Biochemist: The target is an anti-sigma factor antagonist from Kribbella.

Target sequence: MKTPRAIRSARRPAEASGPFVCSWSSVGDCAIVRVAGTVDVRTAPTFAHELHHVITTKLPRLVVDLRRVTAMEATGLDVLADAHDLALHHGGWLRASGAGQWLADLIRATGTNRPLDHYSTLSDALPSYRPAIARPASPMG

Starting minibinder: PSEALFGFYRNYSREIYRLFEAFDALVREFREESERGDLSPEEKERFLERIREAWRKLREAVRAELQ

The predicted pose of the binder on its target:
Amino acid sequence: MKTPRAIRSARRPAEASGPFVCSWSSVGDCAIVRVAGTVDVRTAPTFAHELHHVITTKLPRLVVDLRRVTAMEATGLDVLADAHDLALHHGGWLRASGAGQWLADLIRATGTNRPLDHYSTLSDALPSYRPAIARPASPMG
Amino acid sequence: PSEALFGFYRNYSREIYRLFEAFDALVREFREESERGDLSPEEKERFLERIREAWRKLREAVRAELQ
């Protein structure tokens, strides 16, 4: 018999249908695209647009940070696969980072002809770079 | 907005919707069993093989429809 866990403080609303967020920033010559919430048929167009925009108009070397993704449906995986091919076409690359184990395994199983690399942390996915701001403190006067 | 990433996959046929739904059901099952810690490494690999095959079929069907 499995003992029920106390879930009151451990449950996150994002699992049920949490807000989808997708934003980007740059570190050196790489882009970081941060995704939160559920990627499904309703949110995949926004996800796809952001990736396409970054790859074609900003930086074709990008890491998709999946730390806050709680669900990824087929449409989201389709977007990742297509964005990976697009980045390669533009002479760059697409890597993923921060996914939980089930999602990391899923991404590995659903890659294109060229497997999409997944890293446990954003820092590991960046080639010699770290996020520029480790502590966003103002200069002390 | 309902505009598609590539401008044409938004109105999938019923057949494609069934493939999406079947795939997503399989993934949901995988996620739930994985989060419970219920899968041995061997069971996980078999599950992922089912997912990989379902994914291949889904991608082929989508590509054929979007041509």
């Amino acid at each position: 018999m499995k003992t029920p866990r106390a879930i009151r403080s451990a449950r996150r609303p994002a699992e049920a249908s949490g807000p989808f967020v997708c934003s980007w920033s740059s570190v050196g010559d790489c882009a970081i695209v941060r995704v939160a919430g559920t990627v499904d048929v309703r949110t995949a167009p926004t996800f796809a647009h952001e990736l396409h925009h970054v790859i074609t108009t900003k930086l074709p070397r990008l890491v998709v940070d999946l730390r806050r993704v709680t669900a990824m449906e087929a449409t989201g995986l389709d977007v990742l696969a297509d964005a990976h091919d697009l980045a390669l076409h533009h002479g760059g690359w697409l890597r993923a980072s921060g996914a939980g184990q089930w999602l990391a395994d899923l991404i590995r199983a659903t890659g294109t002809n060229r497997p999409l690399d997944h890293y446990s942390t954003l820092s590991d996915a960046l080639p010699s770079y770290r996020p520029a701001i480790a502590r966003p403190a103002s200069p002390m006067g | 907005p309902s505009e598609a990433l590539f401008g044409f996959y938004r109105n999938y046929s019923r057949e494609i919707y069934r493939l999406f739904e079947a795939f997503d059901a399989l993934v949901r099952e995988f996620r739930e069993e994985s989060e419970r810690g219920d899968l041995s490494p061997e069971e996980k690999e078999r599950f992922l093989e089912r997912i990989r095959e379902a994914w291949r079929k889904l991608r082929e069907a989508v590509r054929a429809e979007l041509q």

Structural biologist: All the structures and binding effects here come from computation, not measurement.

Biochemist: Does binding survive L48E, in the binder's third helix, intact?

Structural biologist: Yes, it is predicted to, and the starting design remains the reference. Binder Leu48 rests against target Asp105. Glutamate puts a negative charge near that aspartate but also forms a salt bridge with target Arg108, so repulsion and attraction may roughly cancel.

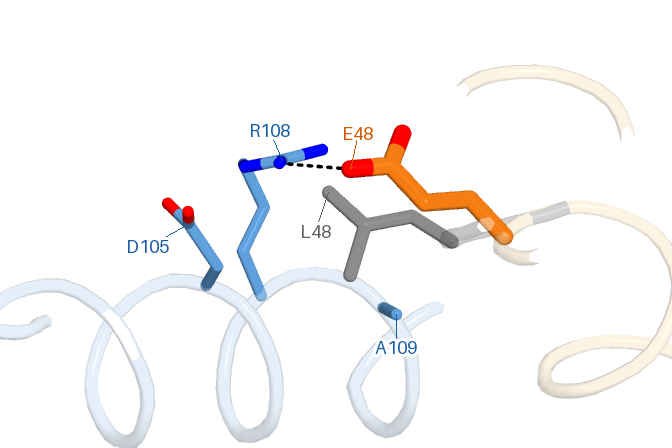
L48E, with the old side chain gray, the new one orange, and target Asp105, Arg108 and Ala109 blue. Only one of the repeated predictions is pictured each time, with dashes for its possible hydrogen bonds; the discussion ignores those that don't recur across predictions.

Biochemist: How does the F6I mutant, in the first helix, fare against the reference?

Structural biologist: It fares better in the predictions and becomes the reference. Binder Phe6 only grazes target Asp82, and the smaller, branched isoleucine has no lasting contact. The binder shifts on the target, but the contacts don't explain the gain.

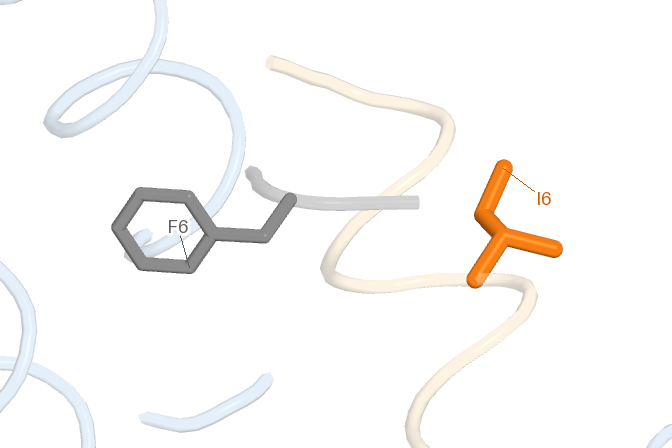
F6I, with the old binder laid onto the new pose and no target residue near enough to draw.

Biochemist: Does F23Y, in the second helix, compromise recognition of the target?

Structural biologist: Yes, predicted recognition suffers badly. Binder Phe23 nestles against target Ala74, Leu77 and Thr110, and tyrosine loses Thr110. As the binder shifts, its Tyr9 meets target Pro45 and its Phe20 meets target Asp78, while its Phe30 leaves target Trp102. The added hydroxyl probably fits poorly in this largely nonpolar patch.

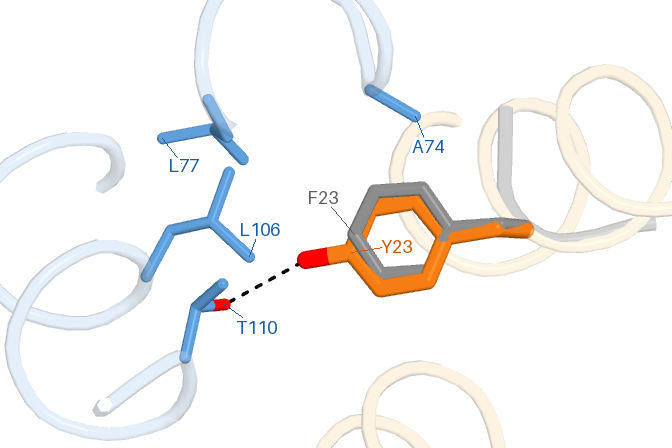
F23Y beside target Ala74, Leu77, Leu106 and Thr110.

Biochemist: Does binding survive D24W, at the neighboring position?

Structural biologist: No, it is predicted to weaken greatly. Binder Asp24 lies against target Glu73, despite their like charges, and hydrogen bonds to the backbone of target Ala74. The mutant cannot be placed reliably, so its contacts are unknown. I suspect the site needs a small hydrogen bond acceptor, a role bulky tryptophan cannot fill.

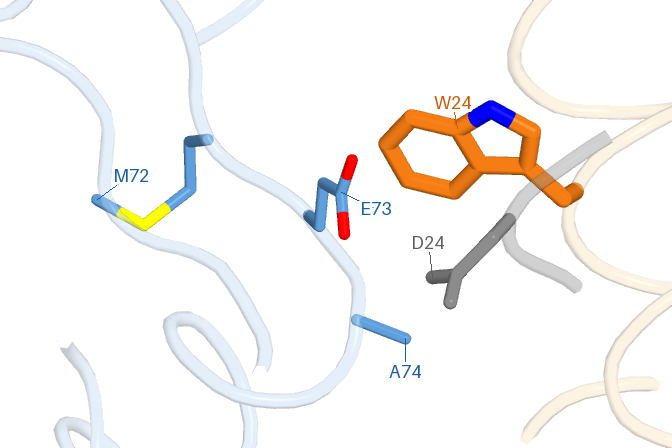
D24W beside target Met72, Glu73 and Ala74.

Biochemist: How does P1F, at the binder's amino terminus, compare with the reference?

Structural biologist: It is predicted to fare worse. Neither proline nor phenylalanine keeps hold of the target from this loop. The pose shifts and brings binder Arg31 near target Arg12, possibly an unfavorable meeting of positive charges, though any link to the edit is indirect.

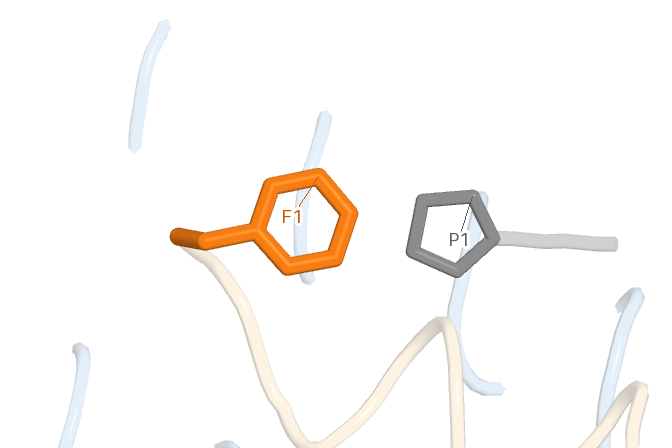
P1F, with the old binder overlaid on the new pose and no target residue in drawing range.

Biochemist: Does E60S, in the third helix, compromise recognition?

Structural biologist: No, modelled recognition is essentially unaffected, and the reference stays. The pose moves, but neither binder Glu60 nor the serine engages the target steadily, which suggests this charge is dispensable.

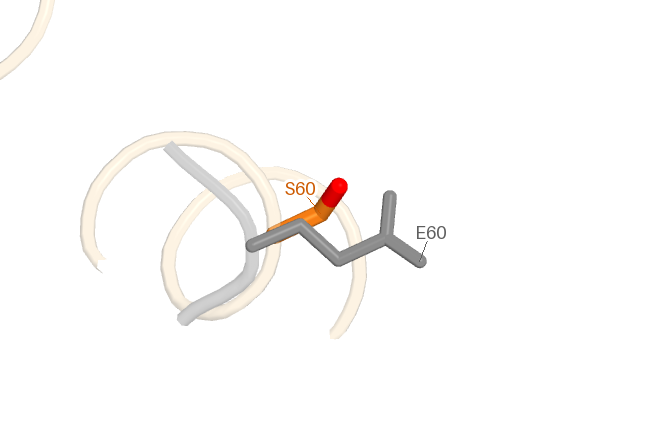
E60S, with no target residue close enough to show.

Biochemist: Does binding come through L48A intact?

Structural biologist: No, computed binding weakens. In the current reference, binder Leu48 leans on target Asp105 and Ala109, and alanine holds neither. The shifted binder gains packing from Tyr9 to target Pro45 and from Phe20 to target Asp78, and its Tyr12 hydrogen bonds to that aspartate. These apparently cannot replace a side chain that reaches across, as leucine and glutamate do.

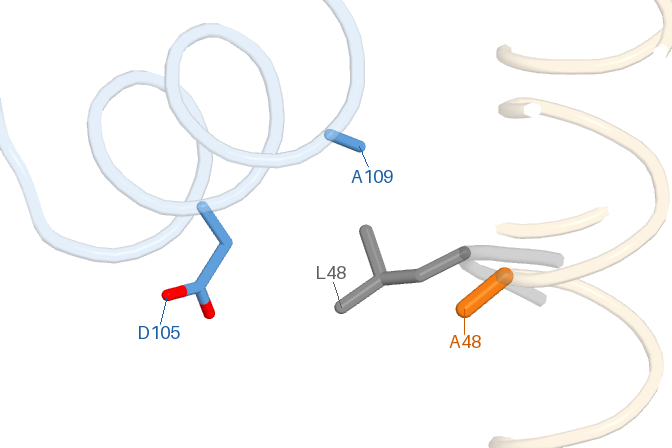
L48A beside target Asp105 and Ala109.

Biochemist: How does Y17F, in the second helix, fare?

Structural biologist: About equally, by prediction, so it isn't kept. Binder Tyr17 just brushes target Ile7, and phenylalanine has no stable contact in the shifted pose. The hydroxyl seems to contribute little.

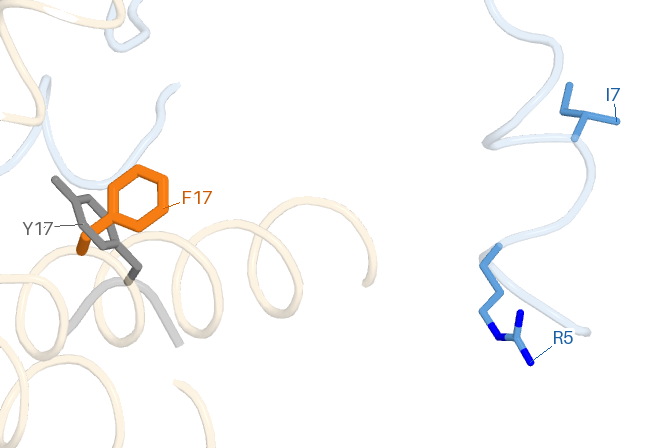
Y17F with target Arg5 and Ile7.

Biochemist: Does L48D compromise recognition?

Structural biologist: Yes, severely, according to the predictions. The packing of binder Leu48 against target Asp105 and Ala109 disappears, and the binder adopts a different pose in which the new aspartate has no steady partner. Being one carbon shorter than glutamate, it may bring the same repulsion from target Asp105 without reaching target Arg108 to compensate.

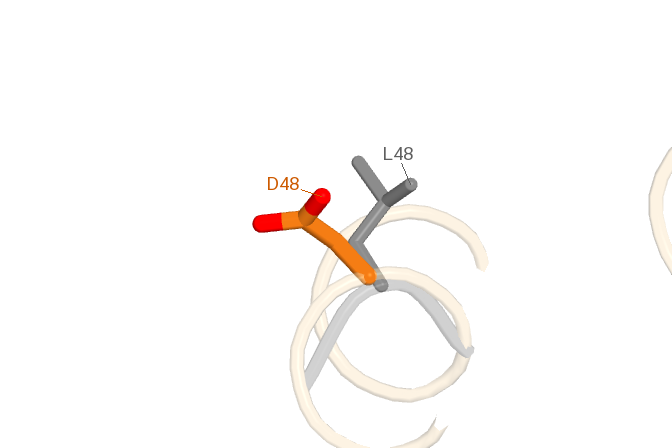
L48D, with the old binder laid onto the new pose and no target residue near enough to appear.

Biochemist: Does binding survive R10K, in a binder loop?

Structural biologist: Yes, it is expected to hold about level, and the reference is unchanged. Both side chains are positive, and neither maintains a target contact. The pose shifts and binder Phe8 settles against target Thr75, with no evident benefit.

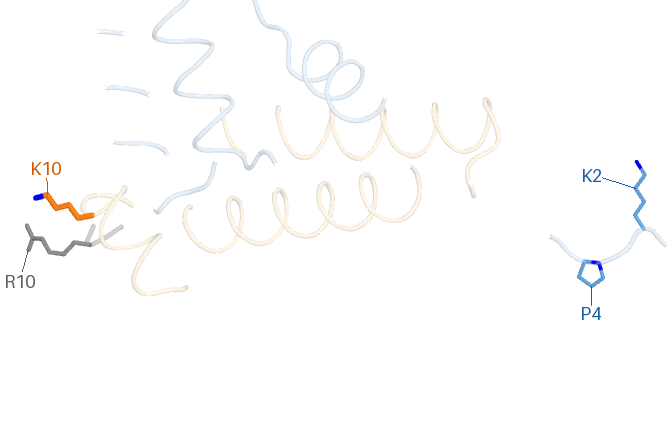
R10K with target Lys2 and Pro4.

Biochemist: How does the I51Y mutant, in the third helix, fare?

Structural biologist: Far worse in the predictions. Binder Ile51 only skims target Leu106 and Thr110, whereas tyrosine presses on target Leu77, Leu106 and Ala109 and hydrogen bonds to Thr110. In the shifted pose, binder Phe30 gains target Leu106, and binder Trp55 gains target Ala81 and Gly111. However, binder Phe23 loses target Leu77 and Thr110, and binder Leu48 loses target Asp105. The large ring seems to make its contacts by displacing more valuable ones.

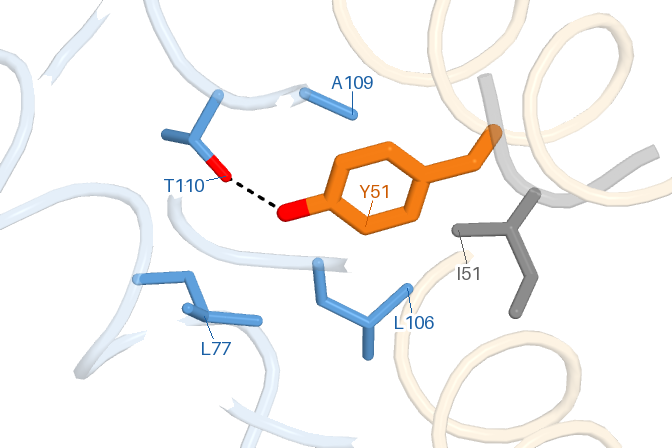
I51Y among target Leu77, Leu106, Ala109 and Thr110.

Biochemist: Does R59K, further along that helix, compromise recognition?

Structural biologist: No, predicted recognition improves, and this mutant, which also carries F6I, becomes the reference. Binder Arg59 forms a salt bridge with target Asp78, and lysine preserves it as the pose adjusts. Its more compact charged group may suit the geometry, but the contacts alone don't account for the improvement.

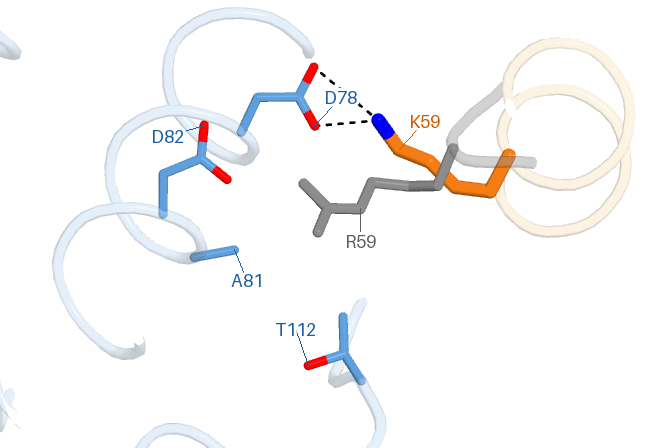
R59K with target Asp78, Ala81, Asp82 and Thr112.

Biochemist: Does binding survive R28N, in the second helix, intact?

Structural biologist: No, modelled binding weakens. Binder Arg28 has a glancing contact with target Glu73, which the shorter, neutral asparagine lacks. Losing a positive charge near that glutamate could matter, particularly with the binder's negative Asp24 beside it.

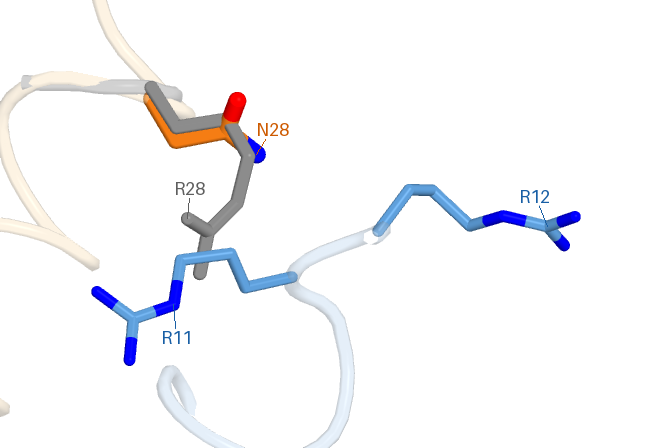
R28N, with the old binder overlaid on the new pose and target Arg11 and Arg12 drawn.

Biochemist: How does F47L, in the third helix, compare with the reference?

Structural biologist: It is computed to fare about equally and isn't carried forward. Neither binder Phe47 nor the leucine has a persistent target contact, so a smaller hydrophobic residue appears acceptable here.

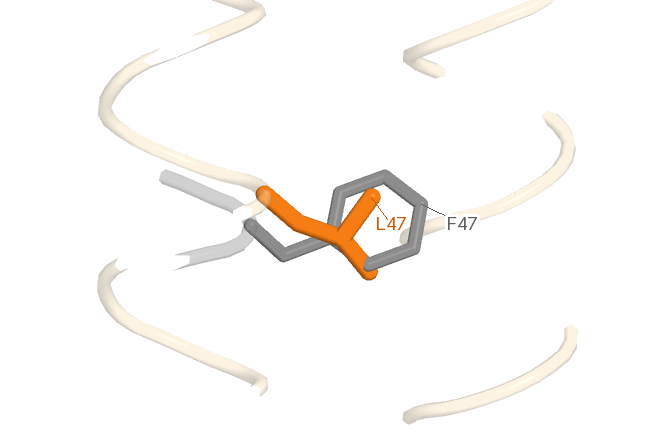
F47L, with no target residue within drawing distance.

Biochemist: Does R31L, in the second helix, compromise recognition?

Structural biologist: Yes, the predicted loss is large. Binder Arg31 lies against target Ala71 and Trp102, and leucine retains only the tryptophan. With the pose shifted, binder Ile51 gains target Leu106 and binder Trp55 gains target Asp78, but binder Phe30 loses target Asp105. Arginine's length probably lets it span the target's loop and helix, and its charge may suit the aromatic ring.

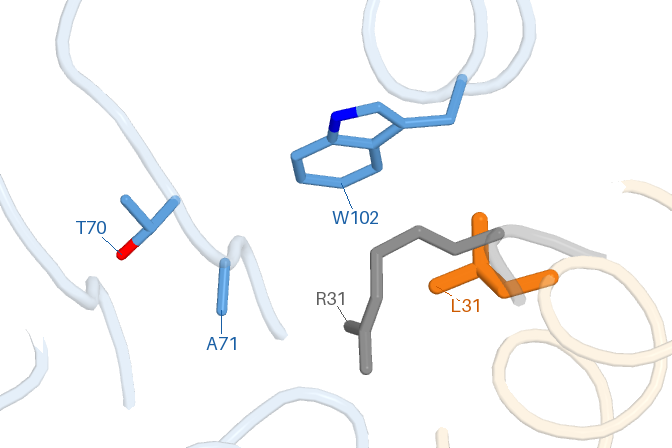
R31L beside target Thr70, Ala71 and Trp102.

Biochemist: Does binding survive L58Y, in the third helix?

Structural biologist: Yes, it is predicted to stay about the same, so the reference stands. Binder Leu58 scarcely reaches target Ala74, while tyrosine packs against target Asp78 and hydrogen bonds to it. As the pose shifts, binder Asp24, Val27 and Phe30 gain packing with target Ala74, Leu77 and Leu106, respectively. Binder Phe23, Asp24 and Trp55 lose theirs with target Leu77, Glu73 and Ala74, in that order. The gains and losses plausibly balance.

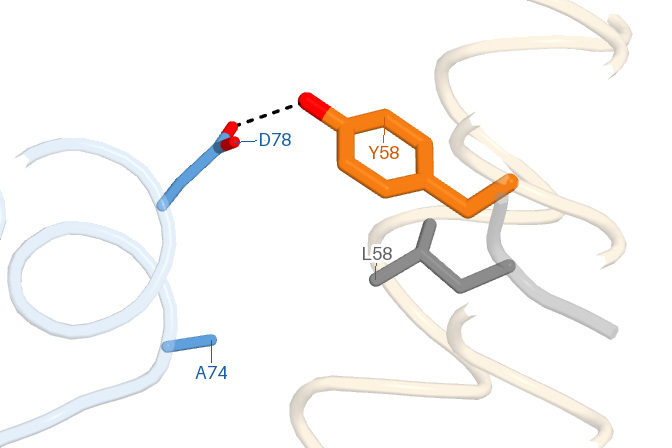
L58Y beside target Ala74 and Asp78.

Biochemist: Which design comes out best overall?

Structural biologist: F6I/R59K, which is predicted to bind better than the starting design and has a confidently modelled interface.

Its sequence: PSEALIGFYRNYSREIYRLFEAFDALVREFREESERGDLSPEEKERFLERIREAWRKLKEAVRAELQ

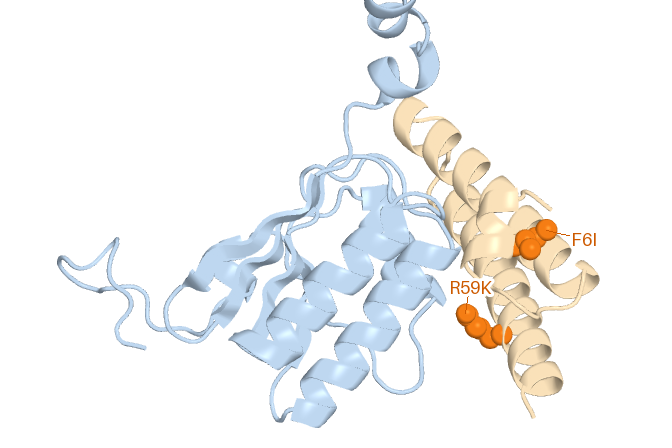
The whole F6I/R59K complex, with the target pale blue, the binder pale orange and the changed side chains as orange spheres.

Biochemist: So what does this target want from a binder?

Structural biologist: The predictions favor a hydrophobic face on the binder's second and third helices. Its Phe23 and Trp55 cover target Ala74, Leu77 and Thr110, with the tryptophan also hydrogen bonding to the Thr110 backbone. Binder Phe20, Val27 and Phe30 add packing with target Ala74, Leu106 and Trp102, respectively. Of these binder residues, only Phe23 is tested by an edit.

Around that face, the predictions favor aspartate at binder position 24 for the backbone of target Ala74, arginines at 28 and 31, and a side chain with reach at 48, either leucine or glutamate. Binder Lys44 and Lys59 pair with target Asp105 and Asp78. In the binder, lysine is preferred to arginine at 59 and isoleucine to phenylalanine at 6, for reasons the contacts leave open.

They disfavor an added hydroxyl at binder position 23, bulky rings at 24 or 51, shortening 28, 31 or 48, and phenylalanine at 1. Extra contacts bring no predicted gain in the mutants where Phe23 loses part of its own packing.